Engineer: The target is ribonuclease P protein component 1 from Euryarchaeota: MSARKILAVLRSGIIGKEVEVLASPDPSLIGVRGEVIDETRKTLKILRGSKAVVLAKENVVLLIDGLRVDGKLLLGRPEERLKKRYRI

The starting nanobody, numbered sequentially, is: QVQLVETGGGSVQAGDSLTLSCAASERISSFYQIGWYRQVPGKEREPVAALNVETGYTNYADSVEGRFTISRDNAKNTMYLRMSSLKPEDTAVYYCAALVETPSGEYYRYWGQGTQVTVSS

A model of the two together, with the target as the first chain:
């Protein structure tokens, strides 16, 4: 059940979704919440108030749709992630 | 400062298609992002589709992937949501949205008034 939900997140676009940083090597980012407004292969841009915060996907664990998602799983764009085979 | 006006909502049967339109008071080419969201009473508004204005990159919610298409017509200053293979669970108020980046690097989101889409089985 949860693996199917995580795969849905990984294989669809996440722009417009609210995320929260659950873990980061930068402690000032932990607990930051925002709506995803853009993504690149390696980064997410989230909107906190009127300011953008850029997150390195490989460095964070995120709360998305109530799911704990390791940002390494989000590397690449949605179309690339559609082709990936995940072991989760 | 930015006004958005949706049209095209209505009642349809499952399996039907419907196209929503959203006219903008500012040039769409000046926006950072355009998008569509929807809201069912008692639930939070959820993203449906987004388009990055500079790159043309589109993004869809999993529940609508392959059935909905966001597009724009810069000459008509209008964005669209083409919805096909509609399901009763697509019933919601649909909102268009624009995200504007100011010269100072701030981002502001503007919303339309919403248009009701009702899909009966």
């Amino acid at each position: 059940m949860s693996a199917r939900k995580i795969l849905a997140v990984l294989r669809s676009g996440i722009i417009g979704k609210e995320v929260e940083v659950l873990a980061s090597p930068d402690p000032s980012l932990i607990g930051v919440r925002g709506e995803v407004i853009d993504e690149t292969r390696k980064t997410l841009k989230i909107l906190r108030g009127s300011k953008a915060v850029v997150l390195a996907k490989e460095n964070v664990v995120l709360l998305i749709d109530g799911l704990r998602v390791d940002g390494k799983l989000l590397l690449g764009r949605p179309e690339e992630r559609l082709k990936k085979r995940y072991r989760i | 400062q930015v006004q958005l006006v949706e049209t095209g909502g209505g009642s349809v049967q499952a399996g039907d298609s419907l196209t929503l339109s959203c006219a903008a008071s500012e040039r769409i080419s000046s926006f950072y992002q355009i998008g569509w969201y929807r809201q069912v009473p008692g639930k939070e508004r959820e993203p449906v589709a987004a388009l990055n204005v500079e790159t043309g990159y589109t993004n869809y919610a999993d529940s609508v992937e392959g059935r909905f298409t966001i597009s724009r017509d810069n000459a008509k200053n209008t964005m669209y949501l083409r919805m096909s293979s509609l399901k009763p669970e697509d019933t919601a108020v649909y909102y268009c949205a624009a995200l504007v980046e100011t010269p100072s690097g701030e981002y502001y989101r503007y919303w339309g008034q919403g248009t009701q889409v009702t899909v009966s089985s």

Analyst: Every structure and outcome here is computed, so the verdicts reflect predictions rather than measured affinities.

Engineer: The first round changes the binder's N to S at position 52, in CDR2. What happens?

Analyst: N52 only grazes the target's D38. Predicted affinity is far lower, and no reliable pose emerges. So slight a contact doesn't explain the loss.

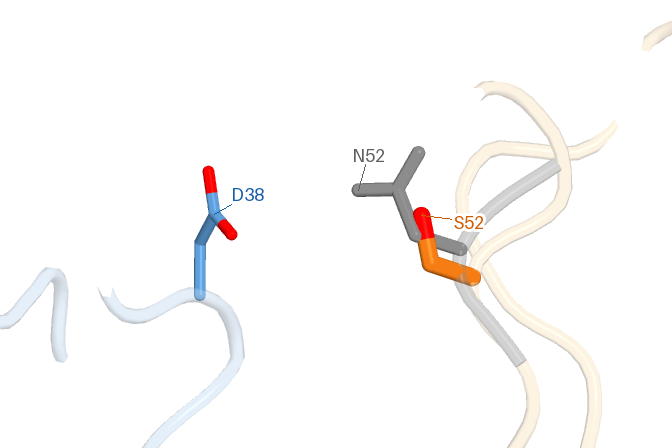
N to S at position 52 near D38, with the old side chain gray, the new one orange and target residues blue. These views use one predicted model apiece and draw its polar contacts as dashes; the text follows the consensus of the predictions, so the two can differ.

Engineer: And G to A at position 105, in CDR3?

Analyst: G105 brushes the target's S50 and K51. The replacement is predicted to be beneficial and joins the running best. Alanine makes the same faint contacts, so the gain may come from stiffening the loop.

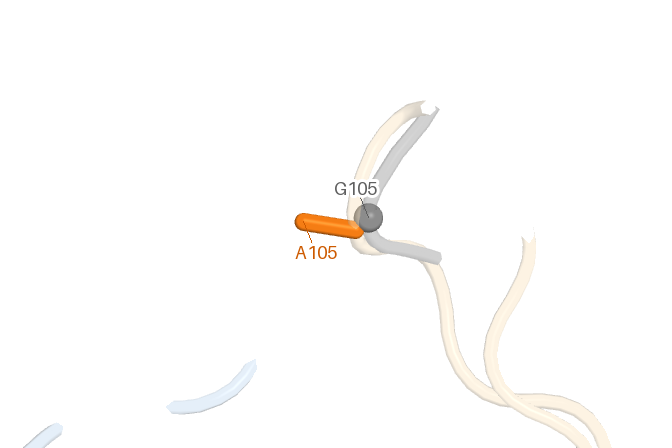
G to A at position 105, with no target residue close enough to draw.

Engineer: On that design, what about Y to R at position 57, in CDR2?

Analyst: Y57 packs against the target's R77 and E79 and hydrogen-bonds to E79. The change is expected to help, so the running best now carries A105 and R57. Arginine keeps the packing on R77 but loses the hydrogen bond and brings like charges together, which hardly explains a gain. The benefit may lie elsewhere, as binder P47 and A50 pick up packing on target K17 and I15.

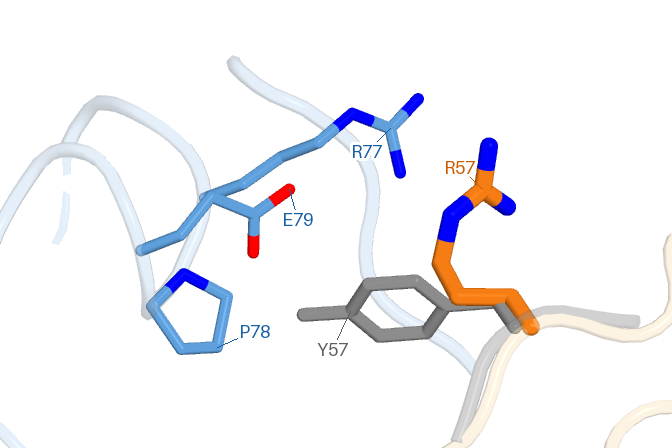
Y to R at position 57, with target R77, P78 and E79.

Engineer: Next is R to H at position 109, in CDR3.

Analyst: R109 forms a salt bridge with the target's E35. Histidine is predicted to be strongly deleterious, leaving no dependable pose. Shorter and mostly uncharged, it probably cannot maintain that pairing.

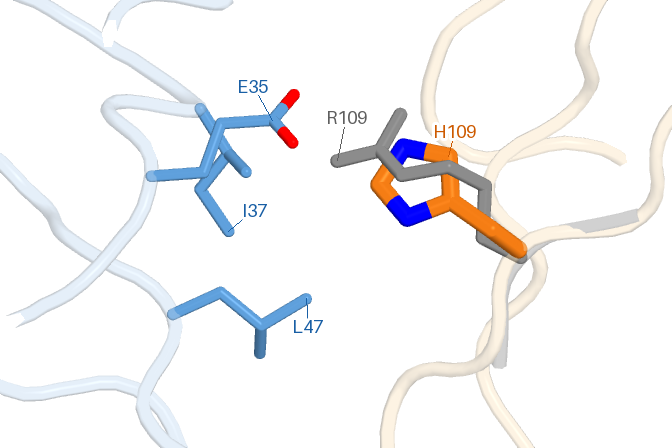
R to H at position 109, laid onto the earlier pose, with target E35, I37 and L47.

Engineer: How does Q to L at position 33, in CDR1, fare?

Analyst: Q33 hydrogen-bonds to the backbone of target I37. Leucine is expected to hurt badly. The pose shifts, leaving L33 skimming target E20, I30 and G31, while binder A50, Y60 and Y108 lose their contacts with I15, G13 and S50. The glutamine's hydrogen bond may hold the binder in register.

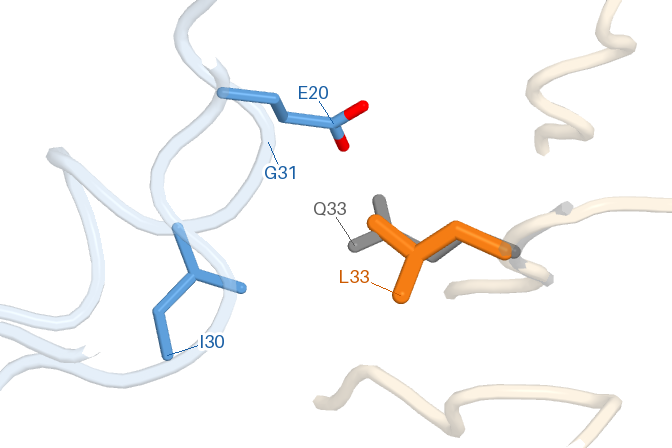
Q to L at position 33, the old binder laid onto the new pose, with target E20, I30 and G31.

Engineer: What about its neighbor, Y to R at position 32?

Analyst: Y32 donates a hydrogen bond to the target's D38. Predicted affinity is lower. Arginine loses that bond and lies near the target's K45, where repulsion is plausible. Binder P47 also comes away from K17.

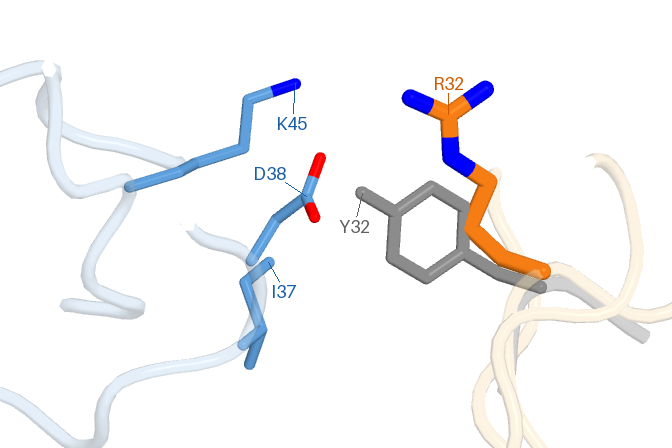
Y to R at position 32, with target I37, D38 and K45.

Engineer: And Q to I at position 33?

Analyst: Again the starting point is glutamine's bond to the I37 backbone. The replacement is predicted to be highly deleterious. Isoleucine packs against I37, and binder D62 loses touch with target S12. As with leucine, a greasy side chain apparently cannot substitute for the hydrogen bond.

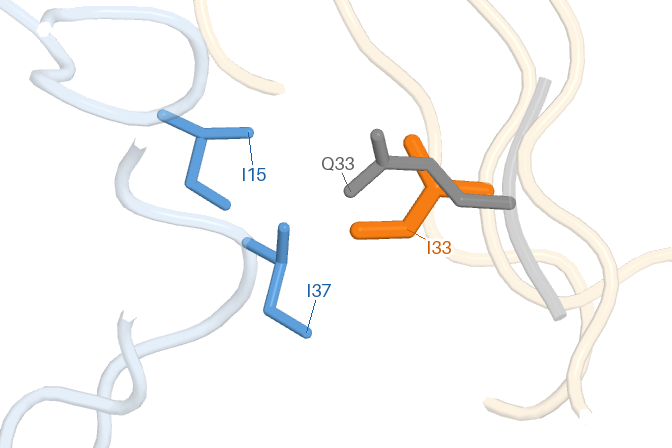
Q to I at position 33, with target I15 and I37.

Engineer: This round takes Y to W at position 107, in CDR3.

Analyst: Y107 rests against target I37, L47 and A52, and shares a backbone hydrogen bond with S50. With tryptophan, predicted affinity falls sharply. It keeps those contacts and adds packing on S50 and K51, but the pose moves. Binder P47 and A50 lose their packing on K17 and I15, and N59 its bond to the I15 backbone. The larger ring probably fits only at the expense of the remaining interface.

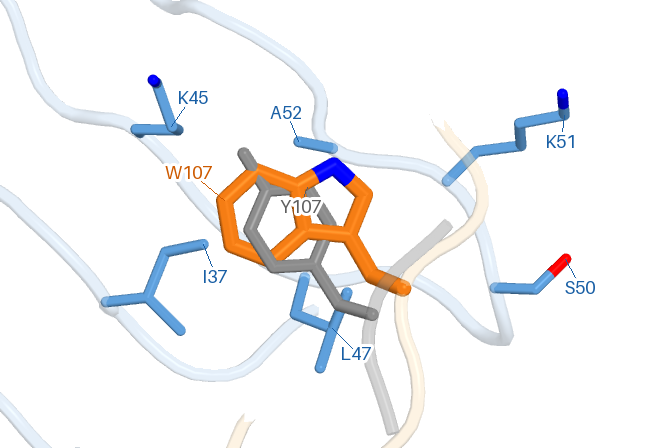
Y to W at position 107, with target I37, K45, L47, S50, K51 and A52.

Engineer: What does R to Q at position 109 do?

Analyst: It replaces the salt-bridge partner of target E35 and is expected to hurt greatly. No convincing pose is found, suggesting that polarity without charge is insufficient.

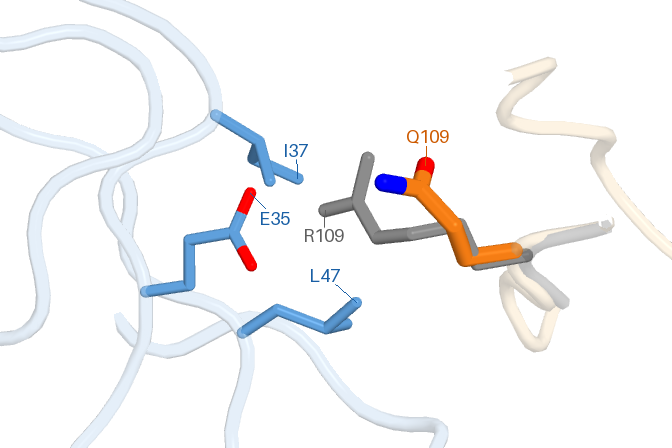
R to Q at position 109, laid onto the earlier pose, with target E35, I37 and L47.

Engineer: And Y to W at position 32?

Analyst: Tyrosine's contact is the hydrogen bond to target D38. Tryptophan is predicted to be deleterious. It packs on I37 and D38 without that bond. Since arginine also lacks it, the tyrosine hydroxyl seems to matter.

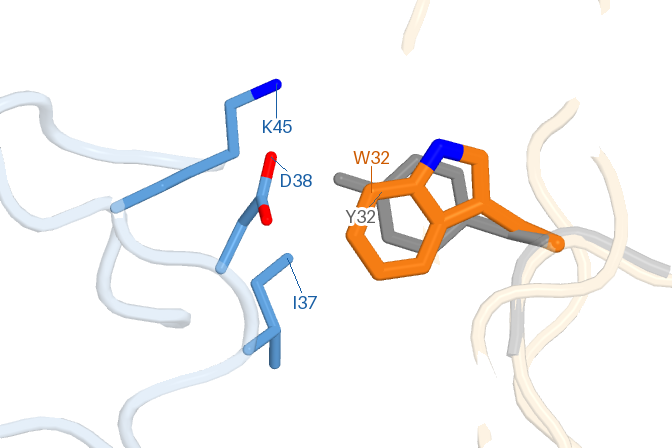
Y to W at position 32, with target I37, D38 and K45.

Engineer: How about R to Y at position 109?

Analyst: Arginine pairs with target E35, and with tyrosine the predicted affinity is much lower. Y109 packs against E35 and hydrogen-bonds to it, while binder P47 loses K17. Even a neutral donor that reaches the glutamate seems a poor substitute for a positive charge.

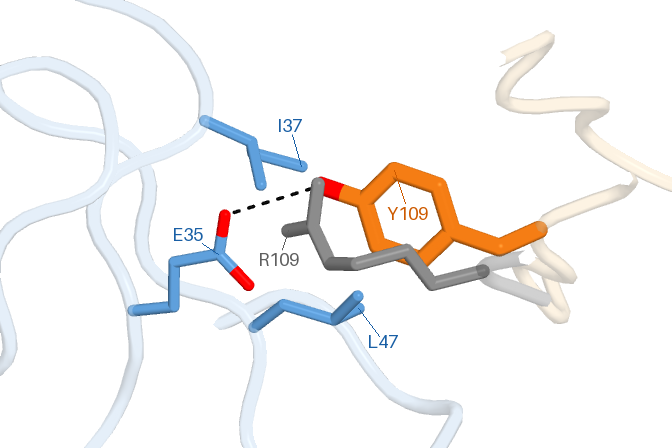
R to Y at position 109, with target E35, I37 and L47.

Engineer: Next comes A to V at position 105.

Analyst: A105 lightly touches target S50 and K51. The change is predicted to be neutral, so alanine stays. Valine makes the same glancing contacts, and binder P47 slips off K17. The extra bulk appears to find nothing to pack against.

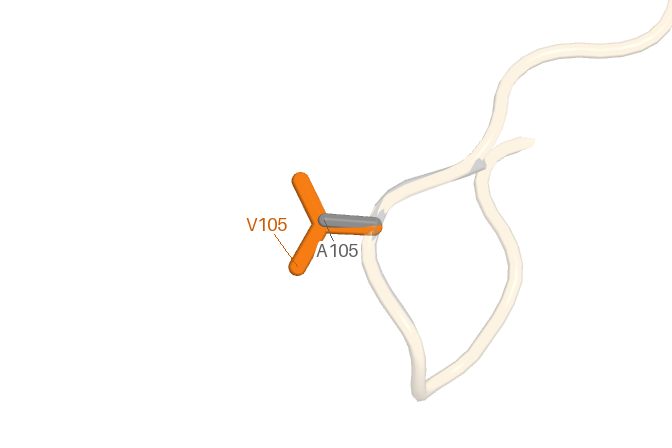
A to V at position 105, with no target residue near enough to draw.

Engineer: What about E to R at position 106, also in CDR3?

Analyst: E106 packs against the target's K51. Reversing the charge is expected to hurt severely, and no trustworthy pose remains. Repulsion from that lysine is a likely cause.

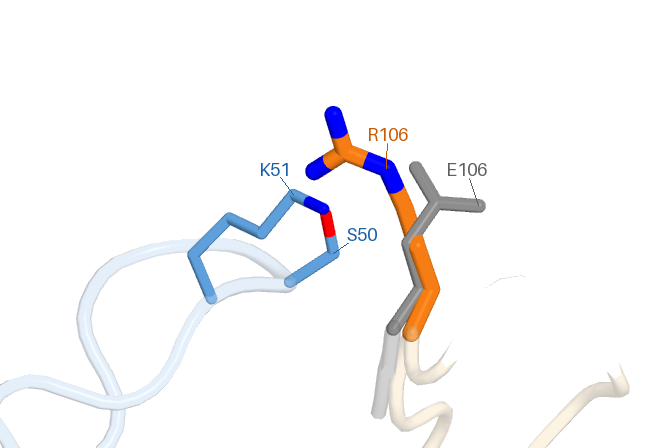
E to R at position 106, laid onto the earlier pose, with target S50 and K51.

Engineer: And N to F at position 59, in CDR2?

Analyst: N59 sits against target G13 and I15 and hydrogen-bonds to the I15 backbone. Predicted affinity drops steeply. Phenylalanine retains only the packing on I15, while binder A50 loses I15 and Y60 loses its backbone bond with G13. The ring cannot replace the amide's bond and may push this loop away.

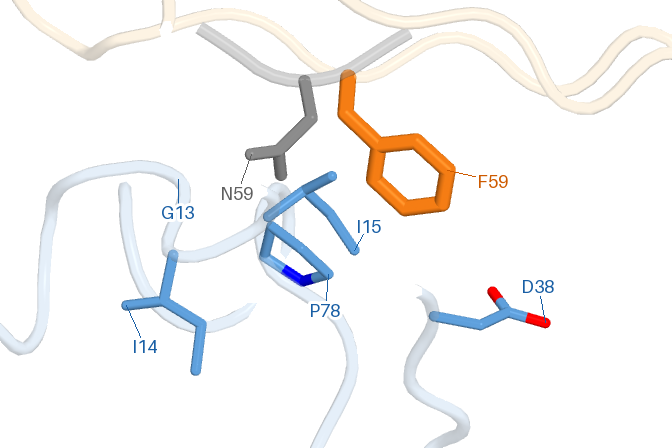
N to F at position 59, with target G13, I14, I15, D38 and P78.

Engineer: What happens with R to S at position 109?

Analyst: The bridge to target E35 is again the contact in question. Serine is predicted to be very deleterious and yields no credible pose. It presumably lacks both the reach and the charge.

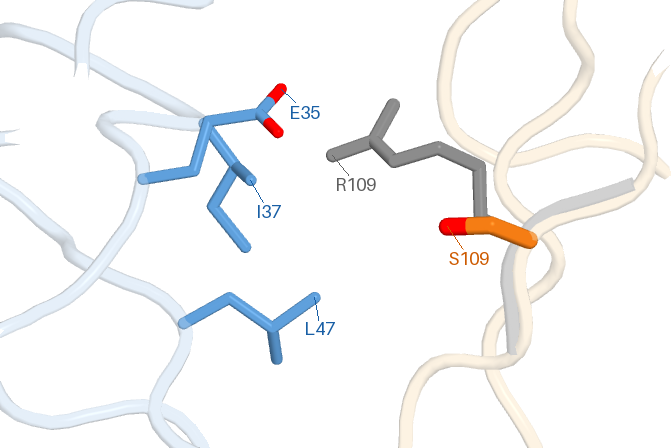
R to S at position 109, laid onto the earlier pose, with target E35, I37 and L47.

Engineer: And R to P at position 57?

Analyst: R57 lies against the target's R77, despite their like charges. Proline is expected to hurt. It scarcely reaches R77, so lost packing or a constrained backbone may outweigh any relief from repulsion.

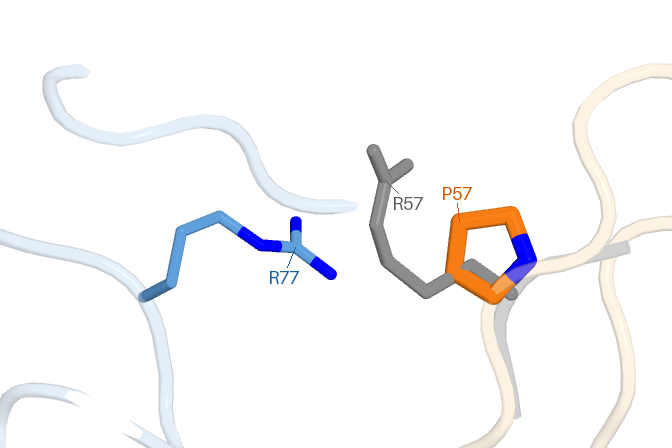
R to P at position 57, with target R77.

Engineer: What about N to L at position 59?

Analyst: Asparagine supplies packing on target G13 and I15 and the bond to the I15 backbone. Predicted affinity is far lower, with no reliable pose. Leucine is close in size, so together with phenylalanine it points to the missing amide more than to bulk.

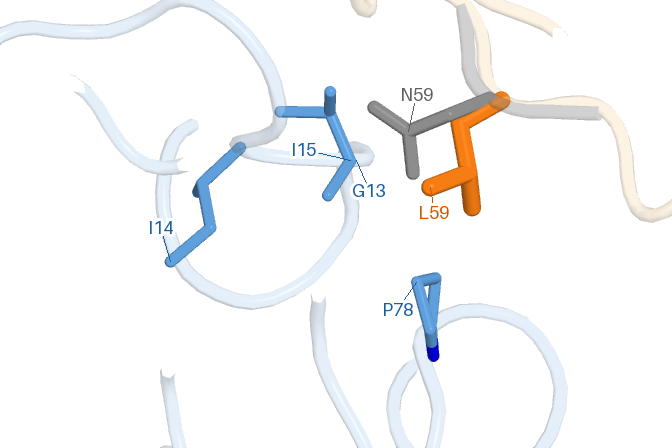
N to L at position 59, laid onto the earlier pose, with target G13, I14, I15 and P78.

Engineer: Which design is best overall?

Analyst: The one with G to A at position 105 and Y to R at position 57. Its predicted affinity is higher than the starting design's, and its modelled interface is moderately confident. Its sequence is: QVQLVETGGGSVQAGDSLTLSCAASERISSFYQIGWYRQVPGKEREPVAALNVETGRTNYADSVEGRFTISRDNAKNTMYLRMSSLKPEDTAVYYCAALVETPSAEYYRYWGQGTQVTVSS

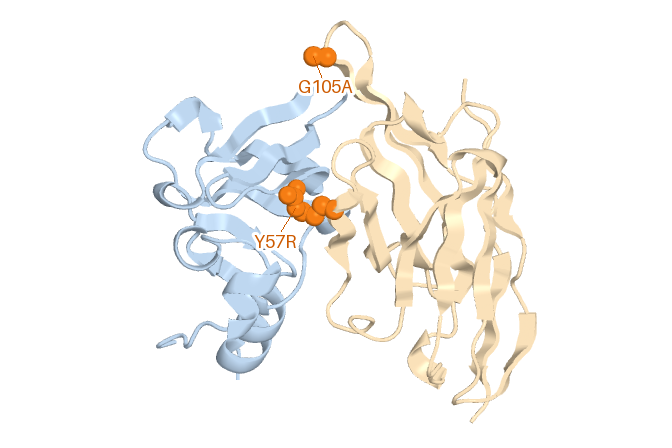
The final complex, target pale blue and binder pale orange, with side chains that differ from the start as orange spheres.

Engineer: So what does this target want from a binder?

Analyst: The predictions favor well-placed polar side chains: arginine at binder position 109 for target E35, glutamine at 33 and asparagine at 59 for the backbones of I37 and I15, and tyrosine at 32 for D38. They also favor tyrosine over tryptophan at 107 against the I37, L47 and A52 patch, and glutamate over arginine at 106 beside K51. Alanine or valine suits 105. Arginine does best of those tried at 57, and asparagine beats serine at 52, though the contacts explain neither well.

The predictions argue against trading those hydrogen bonds for hydrophobic packing, removing the charge at 109, putting proline at 57, or adding positive charge near the target's K45 and K51.